# A nanobody against a DUF3630 domain-containing protein, mutation by mutation

The target is a DUF3630 domain-containing protein from Chitinophagaceae, possibly one domain of it.

Target sequence: MKPFEYSTFTETVISEDGNLQDFYRLANVLSKTRHVHLMSKEDDAIVVEWHYKYRGDALSLQYSVYNGVTLLYNGKDKKNADKIAGRLRNG

Starting nanobody, numbered sequentially from its first residue: QVQLQESGGGLVQPGGSLRLSCAASGDISLLYAAGWYRQSPGKQRELVATIFRGSPLPHVYSVKGRFTISRENAKNAWYLQMNSLKPEDTGVYYCHARRYLPHSSWGQGTQVTVSS

Every structure and every verdict on binding here is computed from a modelled interface, not measured in a laboratory.

## P58S

P58 sits in the binder's CDR2. The baseline, which is the starting nanobody, has no dependable modelled pose, so nobody can say what P58 touches. Should I expect P58S to leave binding to the target intact, or change it?

Prediction: Change it, for the worse. The baseline stays as it was. S58 has no reliable contacts either, so the model offers no explanation for the loss.

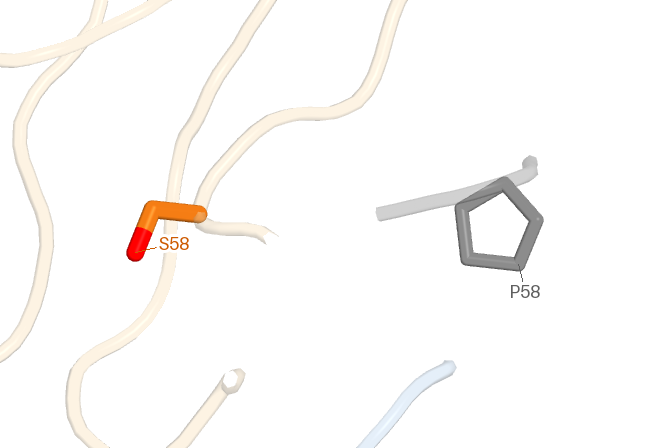
P58S in close-up, with the old side chain gray, the new one orange and the target blue, though no target residue is close enough to be drawn. Only one of the repeated predictions is pictured each time, with dashes for its possible hydrogen bonds; a bond that most other predictions lack is treated as absent in the text.

## S104G

S104 is in CDR3, and its contacts in the baseline are equally unresolved. I was wondering whether you might tell me if the S104G change makes this binder a weaker binder of the target.

Prediction: Yes, a weaker binder. The mutation is not kept. Glycine has no side chain to offer a hydrogen bond, which may be what hurts, but with no trustworthy pose this remains a guess.

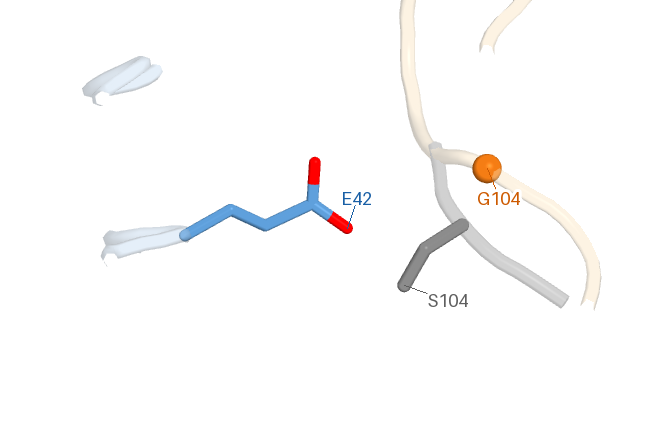
S104G in close-up, with the target's E42 drawn.

## Y100R

Y100 is another CDR3 residue whose partners on the target cannot be assigned in the baseline. True or false: the Y100R variant would outperform the baseline in binding the target.

Prediction: False, it would underperform. The baseline keeps Y100. Arginine swaps an aromatic ring for a flexible, charged chain, and that charge may be unwelcome here. The new residue's contacts are no clearer than the old one's.

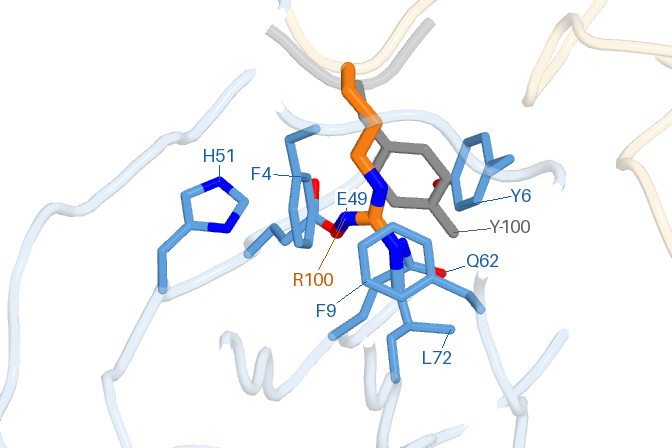
Y100R in close-up, with the target's F4, Y6, F9, E49, H51, Q62 and L72 drawn.

## R98Y

R98 lies near the start of CDR3, and the baseline's pose is too uncertain to show what it meets. Does R98Y reduce the binder's affinity for the target?

Prediction: Yes, it reduces it. R98 stays. Tyrosine removes a positive charge, so one possible reading is that the charge is useful. No settled contact for Y98 confirms this.

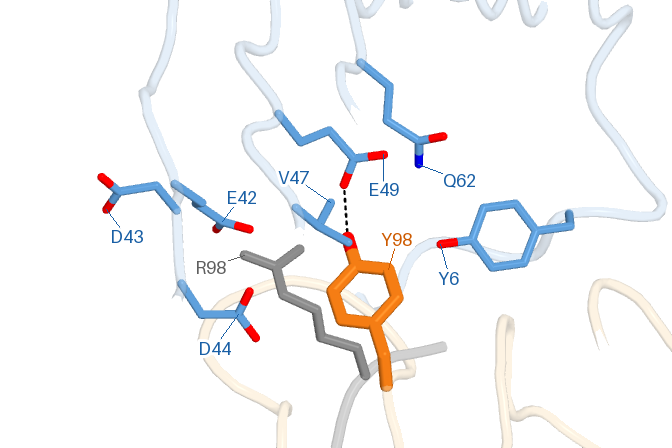
R98Y in close-up, with the target's Y6, E42, D43, D44, V47, E49 and Q62 drawn.

## S55I

S55 is in CDR2, with no contacts that can be assigned in the baseline. What consequence does S55I have for the binding of the binder to the target?

Prediction: None of note; binding is about the same. The baseline keeps S55. Trading a small polar side chain for a larger greasy one neither helps nor hurts appreciably, which hints that this position is not critical. I55 has no dependable contacts to test that idea.

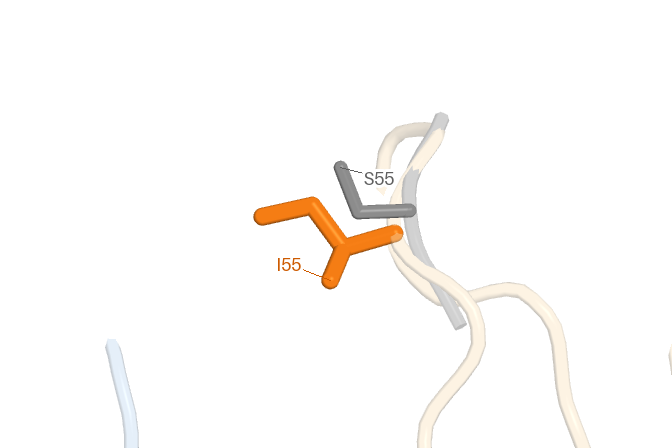
S55I in close-up, where no target residue is close enough to be drawn.

## F52N

F52, also in CDR2, carries a large aromatic side chain whose place on the target is unresolved in the baseline. Does F52N improve complementarity at the interface with the target?

Prediction: No, binding worsens. F52 is retained. Asparagine is smaller and polar, so the loss of greasy aromatic surface is a plausible cause. The contacts themselves remain unknown on both sides of the swap.

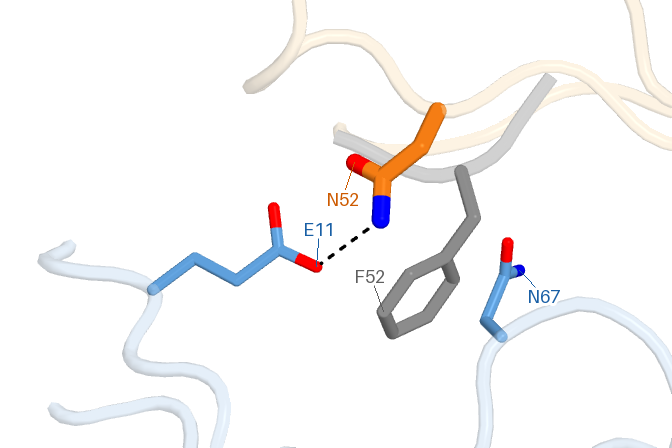
F52N in close-up, with the target's E11 and N67 drawn.

## L31I, Y32F, S55R and P56A

This candidate changes four residues at once: L31 and Y32 in CDR1, S55 and P56 in CDR2. None has an assignable contact in the baseline. Should I expect L31I, Y32F, S55R and P56A together to leave binding to the target intact, or change it?

Prediction: Change it, for the worse. None of the four is carried forward. Because they arrive together and no reliable pose emerges, the loss cannot be pinned on any one of them. The earlier S55I result does not settle the matter, since isoleucine is uncharged and arginine is not.

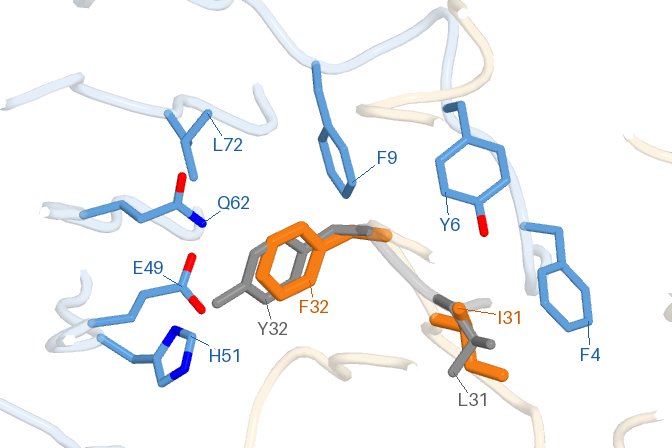
Y32F and L31I in close-up, with the target's F4, Y6, F9, E49, H51, Q62 and L72 drawn.

## F52L

The baseline still has F52, with its contacts unresolved. Leucine is greasy too, but it has no aromatic ring. I was wondering whether you might tell me if the F52L change makes this binder a weaker binder of the target.

Prediction: Yes, a weaker binder. F52 stays again. Since leucine keeps the greasy character, the missing ring may be what matters. L52 gains no contact that can be trusted, so the inference is a loose one.

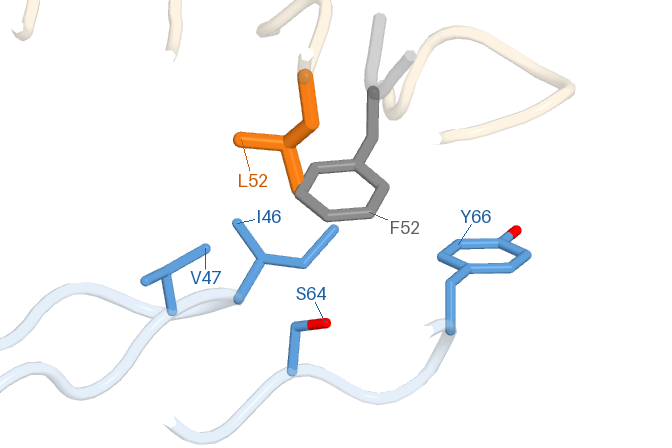
F52L in close-up, with the target's I46, V47, S64 and Y66 drawn.

## T50R

T50 stands at the start of CDR2, and its surroundings in the baseline are not reliably modelled. True or false: the T50R variant would outperform the baseline in binding the target.

Prediction: False, it would underperform. T50 remains in place. Arginine is much longer than threonine and charged, so it may be too bulky or too polar here. The model gives no firm contacts with which to choose between the two.

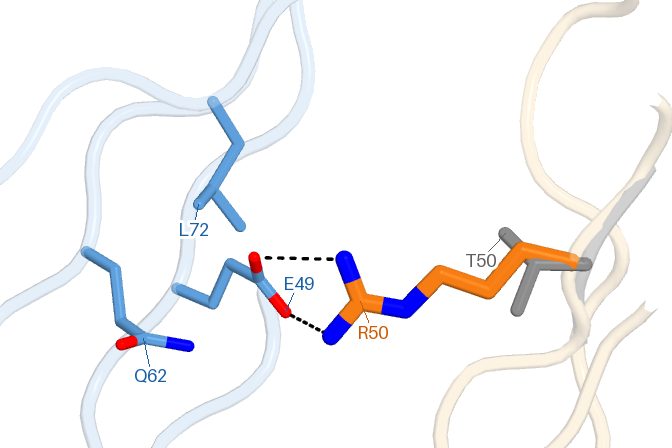
T50R in close-up, with the target's E49, Q62 and L72 drawn.

## Y100F

Y100 returns, its contacts in the baseline unassigned. Phenylalanine keeps the ring and drops the hydroxyl. Does Y100F reduce the binder's affinity for the target?

Prediction: No, it raises it. Y100F is carried forward, and the new baseline has a pose clear enough to read. F100 rests against the target's F9, A58, L59, L72 and Y73. That surface is largely greasy, so a ring without a polar hydroxyl probably suits it better.

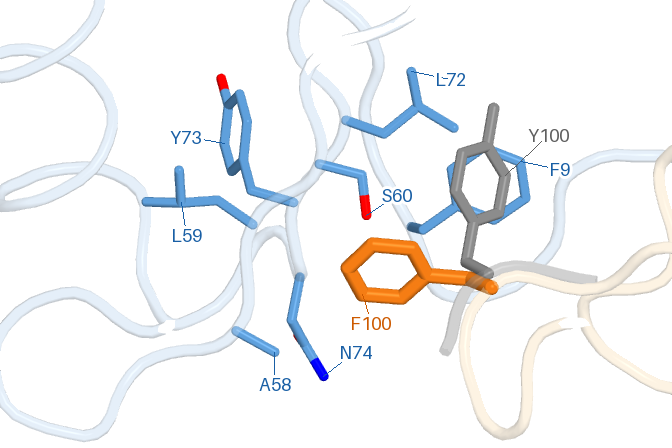
Y100F in close-up, with the target's F9, A58, L59, S60, L72, Y73 and N74 drawn.

## F52A

With a readable pose, F52 in CDR2 can now be placed: it lies against the target's V47, Q62 and S64. What consequence does F52A have for the binding of the binder to the target?

Prediction: Binding becomes much weaker. The baseline keeps F52. Alanine is left with no dependable contacts, and the clear pose is lost. The likely reason is size: a single methyl group cannot replace the surface that a phenylalanine ring covers.

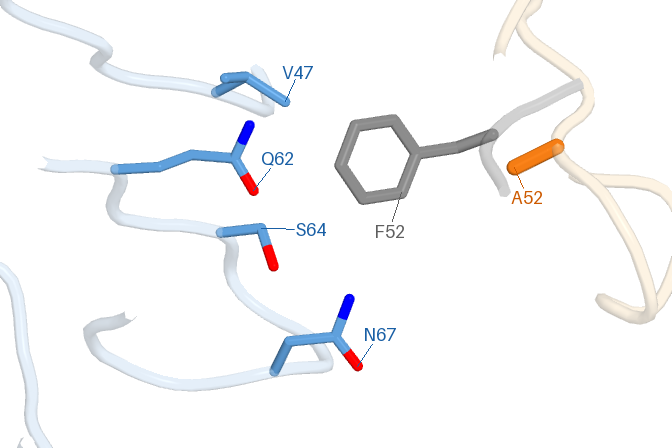
F52A in close-up, with the target's V47, Q62, S64 and N67 drawn.

## F100E

F100, in CDR3, sits against the target's F9, A58, L59, L72 and Y73 in the baseline. Does F100E improve complementarity at the interface with the target?

Prediction: No, binding worsens, and by a large margin. F100 is retained. No reliable contacts survive for E100. A negative charge is probably costly to bury against so greasy a patch, and the aromatic ring is gone as well.

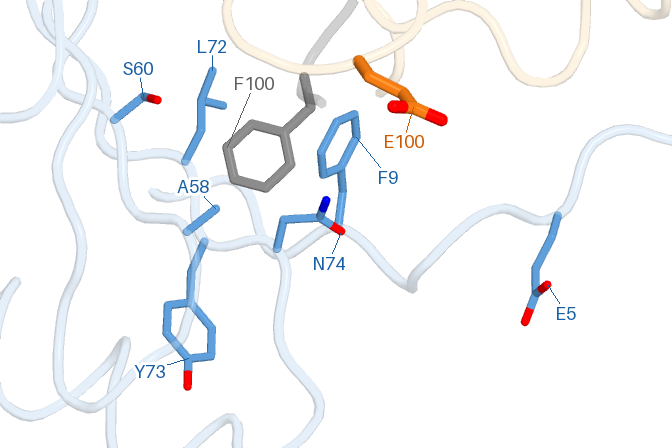
F100E in close-up, with the target's E5, F9, A58, S60, L72, Y73 and N74 drawn.

## R98N

In the baseline, R98 forms salt bridges with the target's E42, D44 and E49 and also lies against its V47. Should I expect R98N to leave binding to the target intact, or change it?

Prediction: Change it, much for the worse. R98 stays. Asparagine is polar but neutral, so it cannot form salt bridges with three acidic residues, and the model no longer gives it a trustworthy position. The earlier R98Y result, also a loss of charge, fits the same reading.

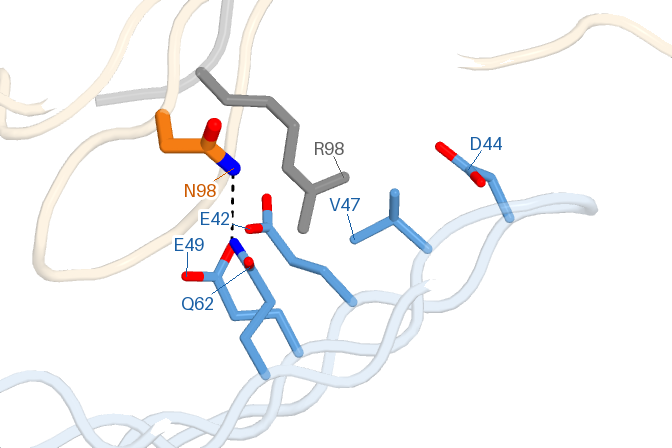
R98N in close-up, with the target's E42, D44, V47, E49 and Q62 drawn.

## P102S

P102, in CDR3, has no lasting contact with the target in the baseline. I was wondering whether you might tell me if the P102S change makes this binder a weaker binder of the target.

Prediction: Not weaker; stronger, in fact. P102S joins the baseline. S102 itself makes only glancing contact with the target's E42, E49 and H51, but the whole pose shifts. The binder's L30 now meets Y6, L47 meets A45 and F52 meets I46, while Y32 leaves F9 and L72 and F52 leaves Q62. The gain may therefore come more from the resettled pose than from the serine's own contacts.

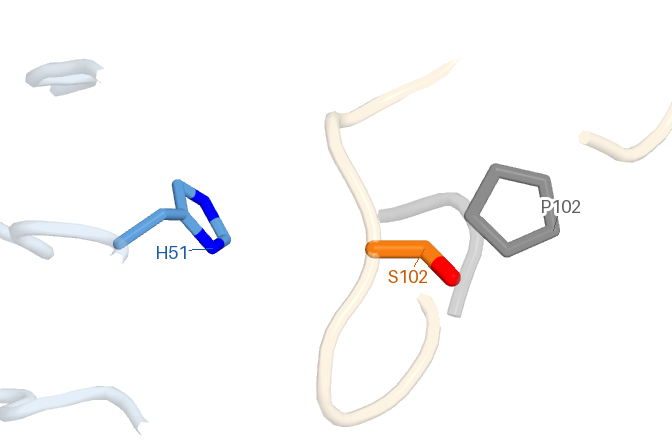
P102S in close-up, with the target's H51 drawn.

## L101F

L101, in CDR3, touches the target's F9, A58, L59, L72 and N74 in the baseline. True or false: the L101F variant would outperform the baseline in binding the target.

Prediction: True, it would outperform it. L101F is carried forward. F101 keeps all those neighbors and adds S60 and Y73, probably because its larger aromatic side chain covers more of the greasy patch. Elsewhere, the binder's L30 reaches F9, R53 hydrogen-bonds to Q62, and the backbone of S102 hydrogen-bonds to H51.

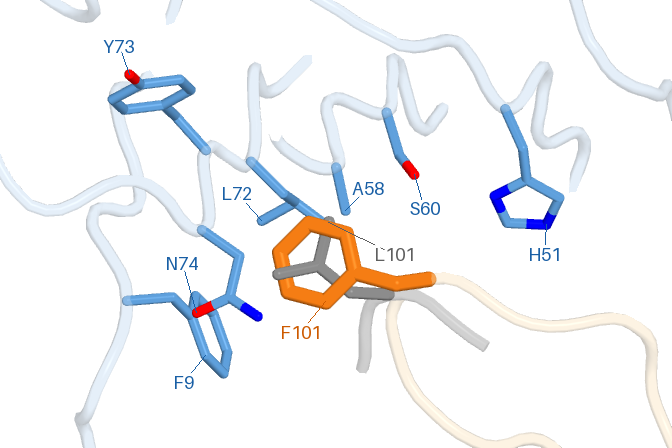
L101F in close-up, with the target's F9, H51, A58, S60, L72, Y73 and N74 drawn.

## L30G, Y32F, A33L and F52Y

Four mutations come together, three in CDR1 and one in CDR2. In the baseline, L30 lies against the target's F9, Y32 hydrogen-bonds to E49 and Q62, A33 has no lasting contact, and F52 covers I46 and V47. Does the set L30G, Y32F, A33L and F52Y reduce the binder's affinity for the target?

Prediction: No, it raises it. All four are carried forward. G30 and F32 keep only light contacts, and the hydrogen bonds of Y32 are gone. Against that, L33 now meets I46, while Y52 keeps I46 and V47, adds S64 and Y66, and hydrogen-bonds to S64 and N67. R98 also gains contact with E42. The new contacts at 33 and 52 plausibly outweigh the losses, but no single mutation can be given the credit.

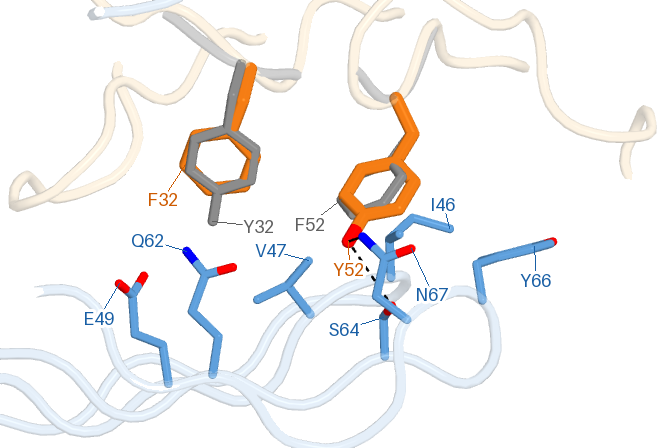
F52Y and Y32F in close-up, with the target's I46, V47, E49, Q62, S64, Y66 and N67 drawn.

## F101S

F101 in the baseline lies against the target's F9, A58, L59, S60, L72, Y73 and N74. What consequence does F101S have for the binding of the binder to the target?

Prediction: Binding becomes much weaker. F101 stays. S101 still touches F9, hydrogen-bonds to S60, and bonds to E49 through its backbone, but most of the greasy contact disappears. R98 also loses its salt bridge with E42, and S102 its backbone bond to H51. Small new contacts by the binder's F32, A34 and R53 do not make up for this, probably because serine is too small and polar to cover the patch.

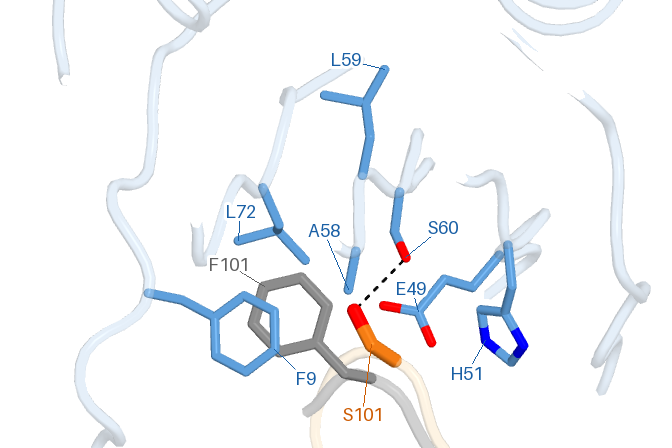
F101S in close-up, with the target's F9, E49, H51, A58, L59, S60 and L72 drawn.

## The final design

The best design overall is the baseline that still carries F101. It combines L30G, Y32F, A33L, F52Y, Y100F, L101F and P102S, and it is predicted to bind far better than the starting nanobody, with a confident modelled interface.

Final nanobody: QVQLQESGGGLVQPGGSLRLSCAASGDISGLFLAGWYRQSPGKQRELVATIYRGSPLPHVYSVKGRFTISRENAKNAWYLQMNSLKPEDTGVYYCHARRFFSHSSWGQGTQVTVSS

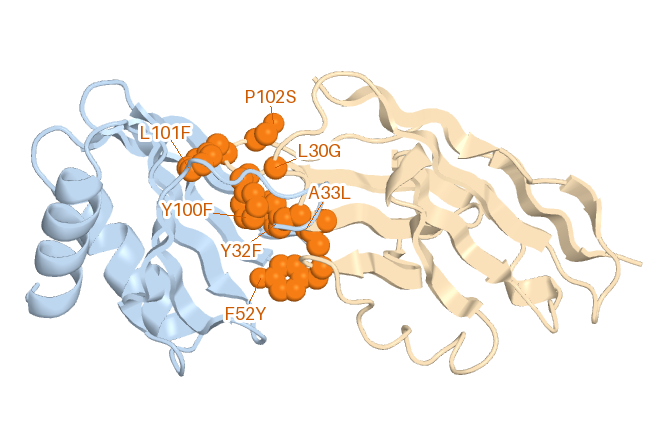
The whole final complex, with the target pale blue, the binder pale orange and the side chains that differ from the start shown as orange spheres.

## What this target wants from a binder

The predictions favor aromatic side chains at binder positions 100 and 101, facing the target's greasy patch around F9 and L72. Phenylalanine is preferred to tyrosine, arginine and glutamate at 100, and to leucine and serine at 101. Charge at 100 and a small polar residue at 101 are best avoided.

Position 98 calls for a positive charge. In the final model R98 forms salt bridges with the target's E42, D44 and E49, and both neutral replacements tried there are predicted to be worse.

Position 52 wants a large aromatic side chain beside the target's I46 and V47. Asparagine, leucine and alanine all lose ground. Tyrosine looks promising, with its hydrogen bonds to S64 and N67, but it arrived alongside three CDR1 mutations, so its own share is unknown. The same doubt covers L33, which meets I46.

Serine is favored over proline at 102, perhaps through the pose it permits. Serine is also favored over glycine at 104, where the final model shows hydrogen bonds to the target's E42. T50 is better left alone than changed to arginine, and P58 is better kept than changed to serine, though that second result has no clear explanation. Position 55 tolerates isoleucine with little predicted effect, so it seems a less rewarding place to look for gains.